Mutating a nanobody against a Sorangium TonB C-terminal domain-containing protein

The target is a TonB C-terminal domain-containing protein from Sorangium: MRCLEPGEADAGWLPPSPQPEPPPDDAGAPPDGGAPDAAPIDGGVPDASIVSAPPPLVEVREPEFMNGDVPNVAKRLEKVSTDLAQCVADHGGLSGASGSVKIQFLVRVRGRAEGVEILESRGVTSDAQRCIRQFLKNRAIGTPSADPVGVTVTLSLRAAK

The starting nanobody, numbered sequentially along its chain: QVQLQESGGGLVQAGGSLRLSCAASGRKFSIFGFGWYRQAPGKERELVATIYDDGDADYADSVRGRFTIARDNAKNTVYLQMNSLNPEDTAVYYCNAAGFDRVSGTLISYWGQGTQVTVSS

Folding the sequences together gives this model.
Amino acid sequence: MRCLEPGEADAGWLPPSPQPEPPPDDAGAPPDGGAPDAAPIDGGVPDASIVSAPPPLVEVREPEFMNGDVPNVAKRLEKVSTDLAQCVADHGGLSGASGSVKIQFLVRVRGRAEGVEILESRGVTSDAQRCIRQFLKNRAIGTPSADPVGVTVTLSLRAAK
Amino acid sequence: QVQLQESGGGLVQAGGSLRLSCAASGRKFSIFGFGWYRQAPGKERELVATIYDDGDADYADSVRGRFTIARDNAKNTVYLQMNSLNPEDTAVYYCNAAGFDRVSGTLISYWGQGTQVTVSS
Repeated sequence: MRCLEPGEADAGWLPPSPQPEPPPDDAGAPPDGGAPDAAPIDGGVPDASIVSAPPPLVEVREPEFMNGDVPNVAKRLEKVSTDLAQCVADHGGLSGASGSVKIQFLVRVRGRAEGVEILESRGVTSDAQRCIRQFLKNRAIGTPSADPVGVTVTLSLRAAK
Repeated sequence: QVQLQESGGGLVQAGGSLRLSCAASGRKFSIFGFGWYRQAPGKERELVATIYDDGDADYADSVRGRFTIARDNAKNTVYLQMNSLNPEDTAVYYCNAAGFDRVSGTLISYWGQGTQVTVSS
């Protein structure tokens, strides 16, 4: 998916448009938490999907860094693990007993996650991945030791019992 | 392999406006997210604004609502429009291009040389 190296010719980037205002700061609120889901029936389905699936347990694996480190990034992600689990629950849950989401982002001196991308996923819907990406976008996640620092981290997900 | 050249700085009175430009030389302009930084005398360099390839932009609280970052891939240029300037905006402004290489996943980052902005009272 990301195929370019430094100095490589072809672009996959779209031209960004100016952002005249920051988006409304709704990162902590679920986009659609109180609304009925598209799935009208509960019972007999493999997943609980009427309102939302039960949130999975989220484990933050040890992060990998490029050009430095962000010493508290795992702790910061753990503090929001409930919100990340809710993204999964609100968007179809896990497709099985376990899943994973591998996330990459850049951290500059302000300590916010920038350019958040999902590199790999297993057992998690595209809508859940989008929710996670939007939730982490520009979120404070720790002071980097250099500017910029690259962060790659995997979330391991397990169905709640 | 990418070089960044800032321009558009200068002396301006409080309440005025300036538009900074960051021209990239090289062929891979569109693969980078960009940041504008500034460093005032005796202070640490701070991030002012960022813009990425999906159009997402973010601003330091001190400039939000006054500064706008934009990019023009056809001209290989990133702009910082600075309105309602005050003396606290006086600094050397730097452009940074950063991103991940799609094949190797390696972090890439380039810095410009800086342009001086001075806001008189």

Every structure and binding verdict here comes from computation, not measurement.

1. Problem: Does p.Arg102Gly + p.Ile108Arg strengthen, weaken or preserve binding? Solution: Weakens it, by this prediction. Binder Arg102 gives up faint contact with target Leu4 and Glu5, while binder position 108 stays unengaged. The pose shifts, and framework residues Tyr37 and Leu47 lose hold of target Arg108, which may explain the decline.

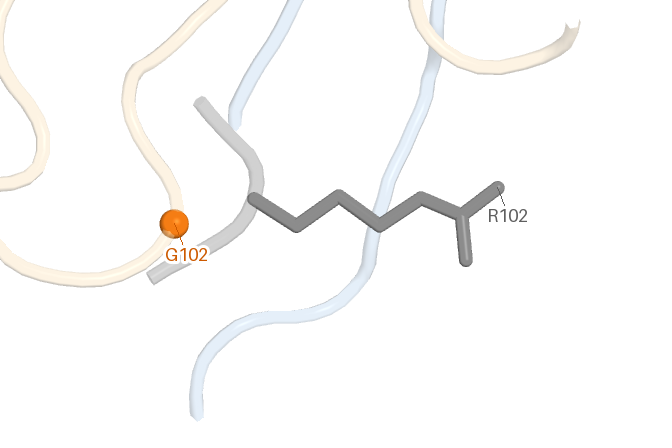
Close-up of p.Arg102Gly, old side chain gray and new orange, with no target residues (otherwise blue) near enough to draw. These views use one predicted model apiece and draw its polar contacts as dashes; the text follows the consensus of the predictions, so the two can differ.

2. Problem: Is p.Gly33Asn + p.Arg102Phe at least as good as the starting design? Solution: No, it is predicted to fall far short. The original binder residues only graze the target, and the mutant cannot be placed reliably, so contacts offer no explanation.

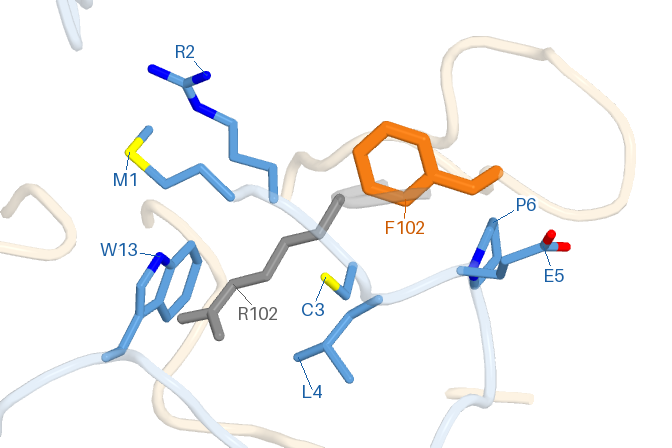
The p.Arg102Phe mutation, overlaid on the earlier pose near target Leu4 and Glu5.

3. Problem: Is p.Ser30Val + p.Asp58Asn + p.Asp101Val harmful or helpful? Solution: Very harmful, as modelled. Binder Asp58 forms a salt bridge with target Arg110; neutral Asn rests against target Val109 instead, in a different pose. Neither new valine finds a steady partner. The lost charge pair is a plausible cause.

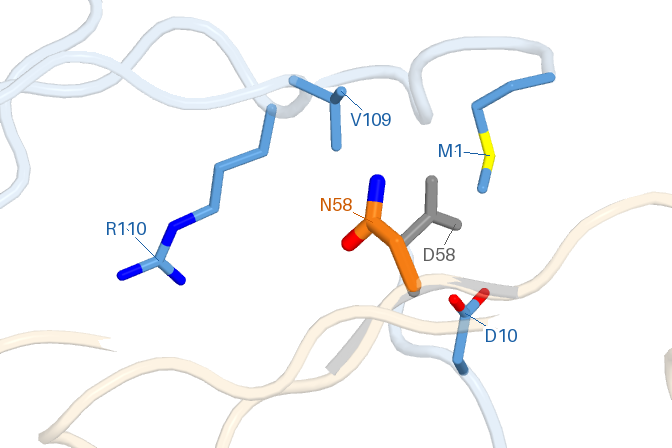
The p.Asp58Asn mutation beside target Val109 and Arg110.

4. Problem: Does p.Val103Tyr + p.Thr106Lys + p.Ile108His enhance binding? Solution: No, predicted binding is diminished. In the binder, position 103 loses a glancing contact with target Glu8, 106 still skims target Met66, and 108 remains free. The pose shifts, but these small changes explain little.

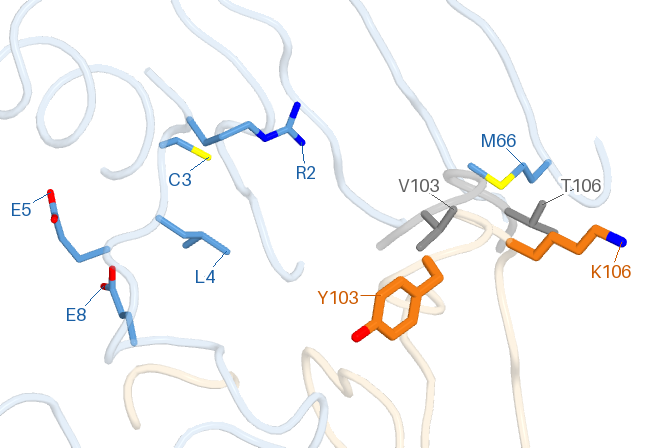
The p.Val103Tyr + p.Thr106Lys mutations with target Glu8 and Met66.

5. Problem: Does p.Tyr52Thr + p.Ala57Thr + p.Ser109Asn affect binding at all? Solution: Yes, it strengthens predicted binding and becomes the best design so far. Binder Thr52 still touches target Glu114, without tyrosine's hydrogen bond. Binder position 57 stays unengaged, and 109 stays against target Pro148. The shifted pose brings binder Asp58 against target Arg110 and binder Ala98 against target Leu106. Perhaps the smaller residue at 52 permits this, though no mutation is tested alone.

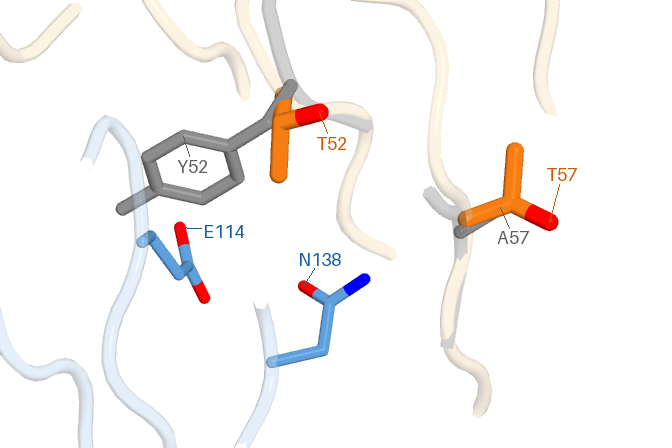
The p.Tyr52Thr + p.Ala57Thr mutations with target Glu114 and Asn138.

6. Problem: Briefly, what does p.Asp56Pro + p.Gly105Met do to binding? Solution: Impairs it, in the model. Proline cannot reproduce binder Asp56's salt bridge to target Lys137 or its hydrogen bond to target Asn138. Binder Met105 merely brushes target Met66, and the nanobody docks differently.

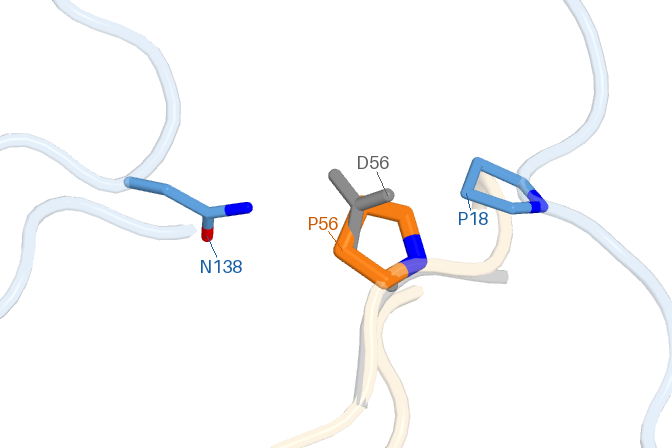
The p.Asp56Pro mutation near target Pro18 and Asn138.

7. Problem: Does p.Asp58Asn + p.Tyr59Val + p.Ala97Tyr strengthen, weaken or preserve binding? Solution: Weakens it, by this prediction. In a different pose, binder Asn58 hydrogen-bonds to target Arg110, probably a poor substitute for aspartate's salt bridges to target Arg110 and Arg112. Binder positions 59 and 97 lose their light contacts.

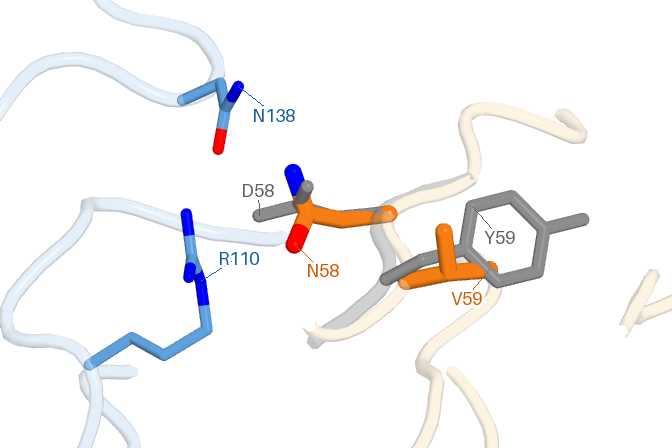
The p.Asp58Asn + p.Tyr59Val mutations with target Arg110 and Asn138.

8. Problem: Does p.Gly33Pro + p.Ile108Leu measure up to the best design so far? Solution: Yes, it is a predicted match, though not kept. Binder Pro33 retains glycine's backbone hydrogen bond to target Arg108 and adds contact with target Leu106 and Glu114. Binder Leu108 reaches target Trp13. Losing the hydrogen bond from binder Asp56 to target Asn138 may offset these gains.

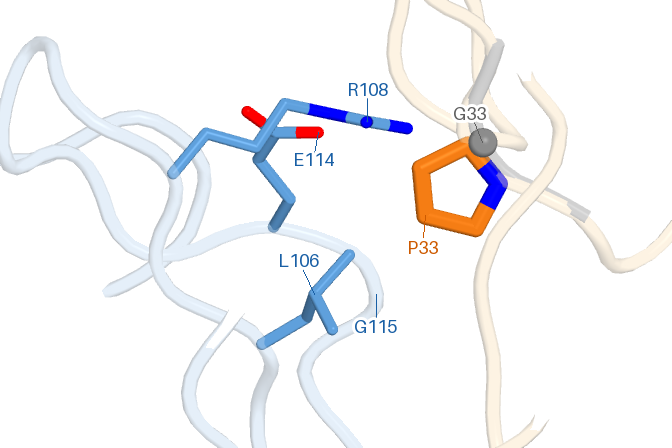
The p.Gly33Pro mutation among target Leu106, Arg108 and Glu114.

9. Problem: Is p.Ser104Thr + p.Ile108Leu harmful or helpful? Solution: Helpful, as modelled, and both mutations join the best design so far. Neither position contacts the target steadily, before or after. The pose shifts and binder Ala98 leaves target Leu106, so the contacts do not explain the gain.

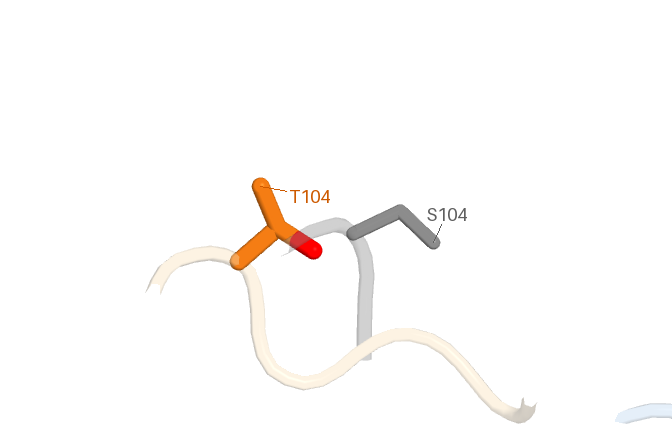
The p.Ser104Thr mutation, with no target residue near enough to draw.

10. Problem: Does p.Phe100Ser + p.Leu107His enhance binding? Solution: No, predicted binding is greatly diminished. Binder Phe100 lies across target Met66, Gln104, Phe105, Leu106 and Gly150, a largely nonpolar patch; small, polar Ser reaches only Gln104. Binder His107 moves onto that patch, abandoning leucine's contacts with target Pro148 and Val149, but apparently cannot compensate. Salt bridges to target Arg133 and Lys137 also disappear.

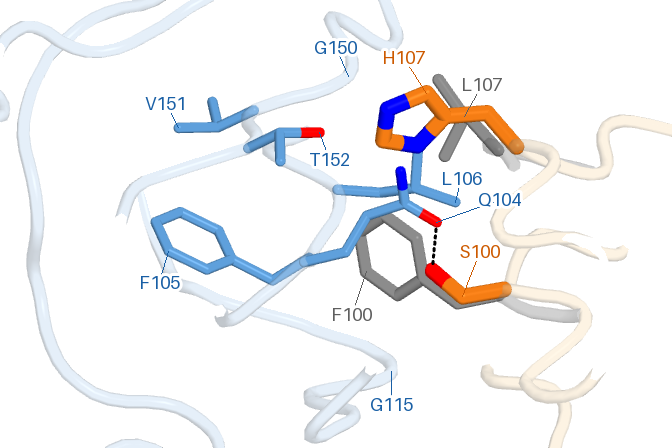
The p.Phe100Ser + p.Leu107His mutations with target Gln104, Phe105 and Leu106.

11. Problem: Does p.Ser30Gly + p.Asp53Ser affect binding at all? Solution: Not really; it is predicted to be neutral and is not kept. Binder position 30 remains unengaged. Binder Ser53 removes a negative charge near target Glu117, but any relief may be cancelled as binder Leu107 slips off target Pro148 and Gly150.

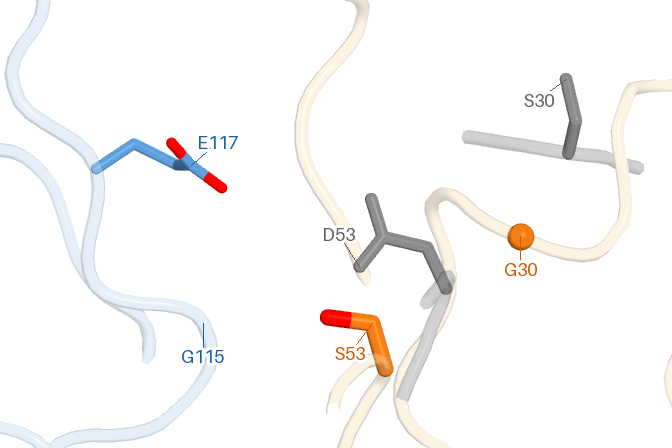
The p.Ser30Gly + p.Asp53Ser mutations with target Gly115 and Glu117.

12. Problem: Briefly, what does p.Gly35Val + p.Asp54Tyr + p.Gly105Arg do to binding? Solution: Impairs it, in the model, with a different pose. Binder Tyr54 leans on target Lys137 but lacks aspartate's salt bridges to it and target Arg133. Binder Arg105 pairs with target Glu120, yet sits near the like charge of target Lys102. Binder position 35 still just grazes target Arg108.

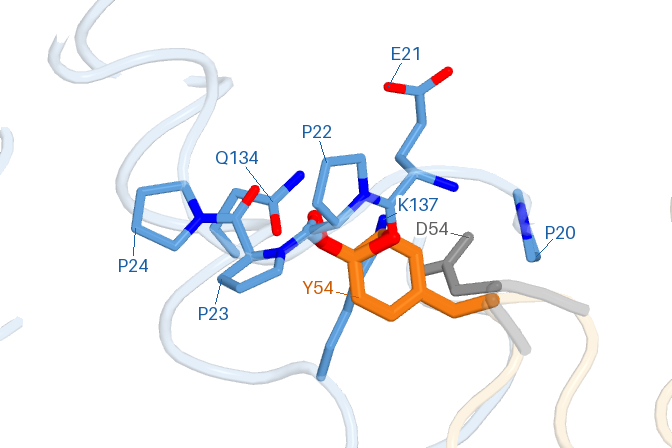
The p.Asp54Tyr mutation near target Gln134 and Lys137.

13. Problem: Does p.Asp53Ser + p.Asp56Pro + p.Asp58Ser strengthen, weaken or preserve binding? Solution: Weakens it, by this prediction. Binder position 56 loses its salt bridge to target Lys137, and 58 loses those to target Arg110 and Arg112. Since mutant 11 tolerates p.Asp53Ser, these losses are the likelier cause.

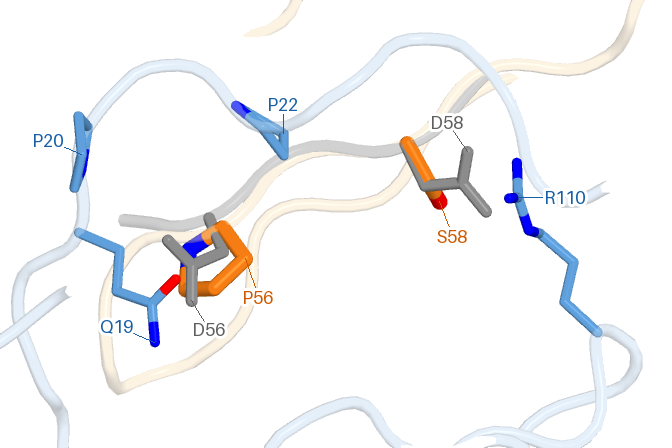
The p.Asp56Pro + p.Asp58Ser mutations with target Pro20, Pro22 and Arg110.

14. Problem: Is p.Gly33Gln + p.Tyr59Leu at least as good as the best design so far? Solution: Yes, it draws level in the prediction, without replacing it. Both positions keep their backbone hydrogen bonds, to target Arg108 and Arg110 respectively, which may explain the tolerance. Binder Gln33 adds contact with target Leu106, Glu114 and Gly115, while binder Asp56 loses its hydrogen bond to target Asn138.

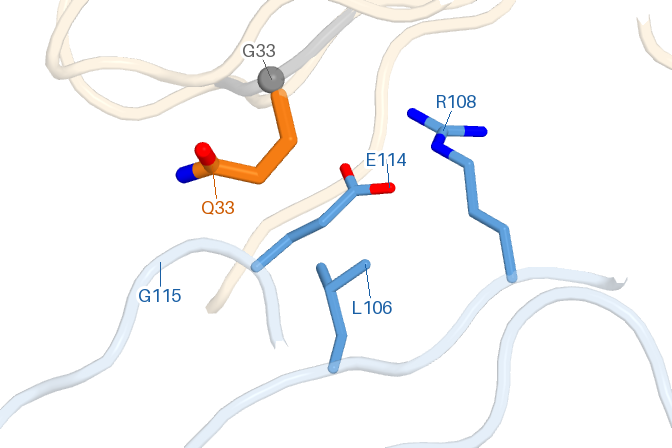
The p.Gly33Gln mutation among target Leu106, Arg108 and Glu114.

15. Problem: Is p.Ser30Gly + p.Phe32Val + p.Thr106Arg harmful or helpful? Solution: Neither, as modelled, and it is set aside. Binder Val32 gains contact with target Leu106 and Gly115, while the other mutated positions stay peripheral. Binder Asp53 moves away from target Glu117. These changes may balance the loss of salt bridges to target Arg133 and Lys137.

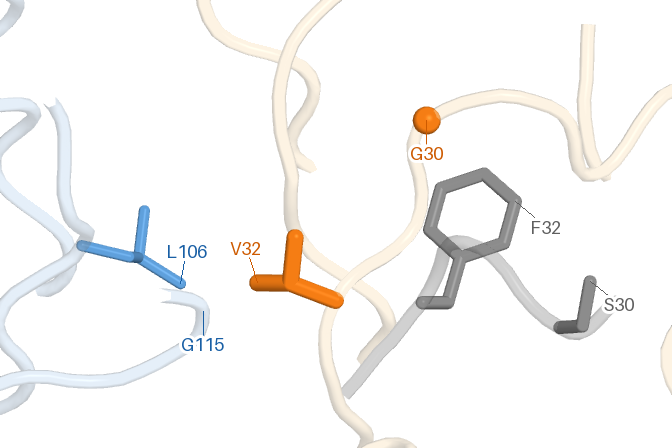
The p.Ser30Gly + p.Phe32Val mutations with target Leu106 and Gly115.

16. Problem: Does p.Tyr59Glu + p.Phe100Gln + p.Asn109Ile enhance binding? Solution: No, predicted binding drops sharply. Binder Gln100, like serine earlier, touches only target Gln104, again suggesting that the patch needs a large hydrophobic group. Binder Glu59 loses the backbone hydrogen bond to target Arg110, while binder Ile109 keeps contact with target Pro148. Salt bridges elsewhere rearrange.

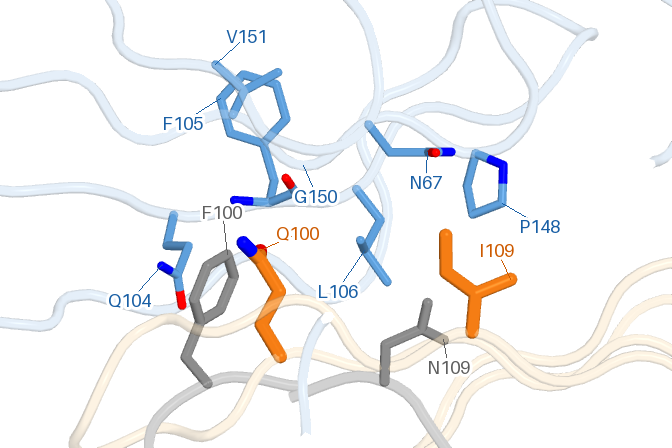
The p.Phe100Gln + p.Asn109Ile mutations with target Gln104, Leu106 and Pro148.

The overall best is mutant 9, carrying p.Tyr52Thr + p.Ala57Thr + p.Ser104Thr + p.Ile108Leu + p.Ser109Asn. It is predicted to bind far better than the start, with a confidently modelled interface: QVQLQESGGGLVQAGGSLRLSCAASGRKFSIFGFGWYRQAPGKERELVATITDDGDTDYADSVRGRFTIARDNAKNTVYLQMNSLNPEDTAVYYCNAAGFDRVTGTLLNYWGQGTQVTVSS

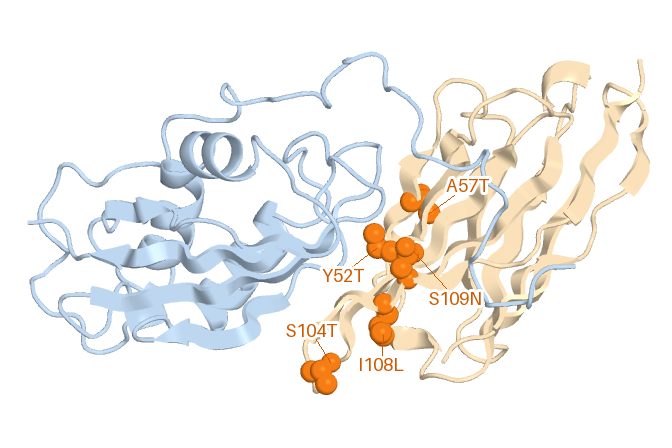
The final complex, target pale blue and binder pale orange, with side chains that differ from the start as orange spheres.

The predictions favor a binder with hydrophobic side chains in CDR3: Phe100 over the target's strands around Phe105 and Leu106, and Leu107 against target Met66 and Pro148 to Gly150. In CDR2 they favor acids facing the target's basic residues, above all Asp58 for target Arg110 and Arg112. Binder Asp54 and Asp56 serve the patch at target Arg133 and Lys137, though those bridges appear more expendable. Binder Tyr37, Asn96 and the Gly33 backbone hydrogen-bond to target Arg108.

The predictions also favor keeping the retained mutations together, including those without steady contacts. They disfavor polar replacements for binder Phe100 and removing the charge at binder positions 54, 56 or 58. Both mutants that replace binder Arg102 also fare poorly, for unclear reasons. Because every mutant combines mutations, each preference at a single position remains an inference.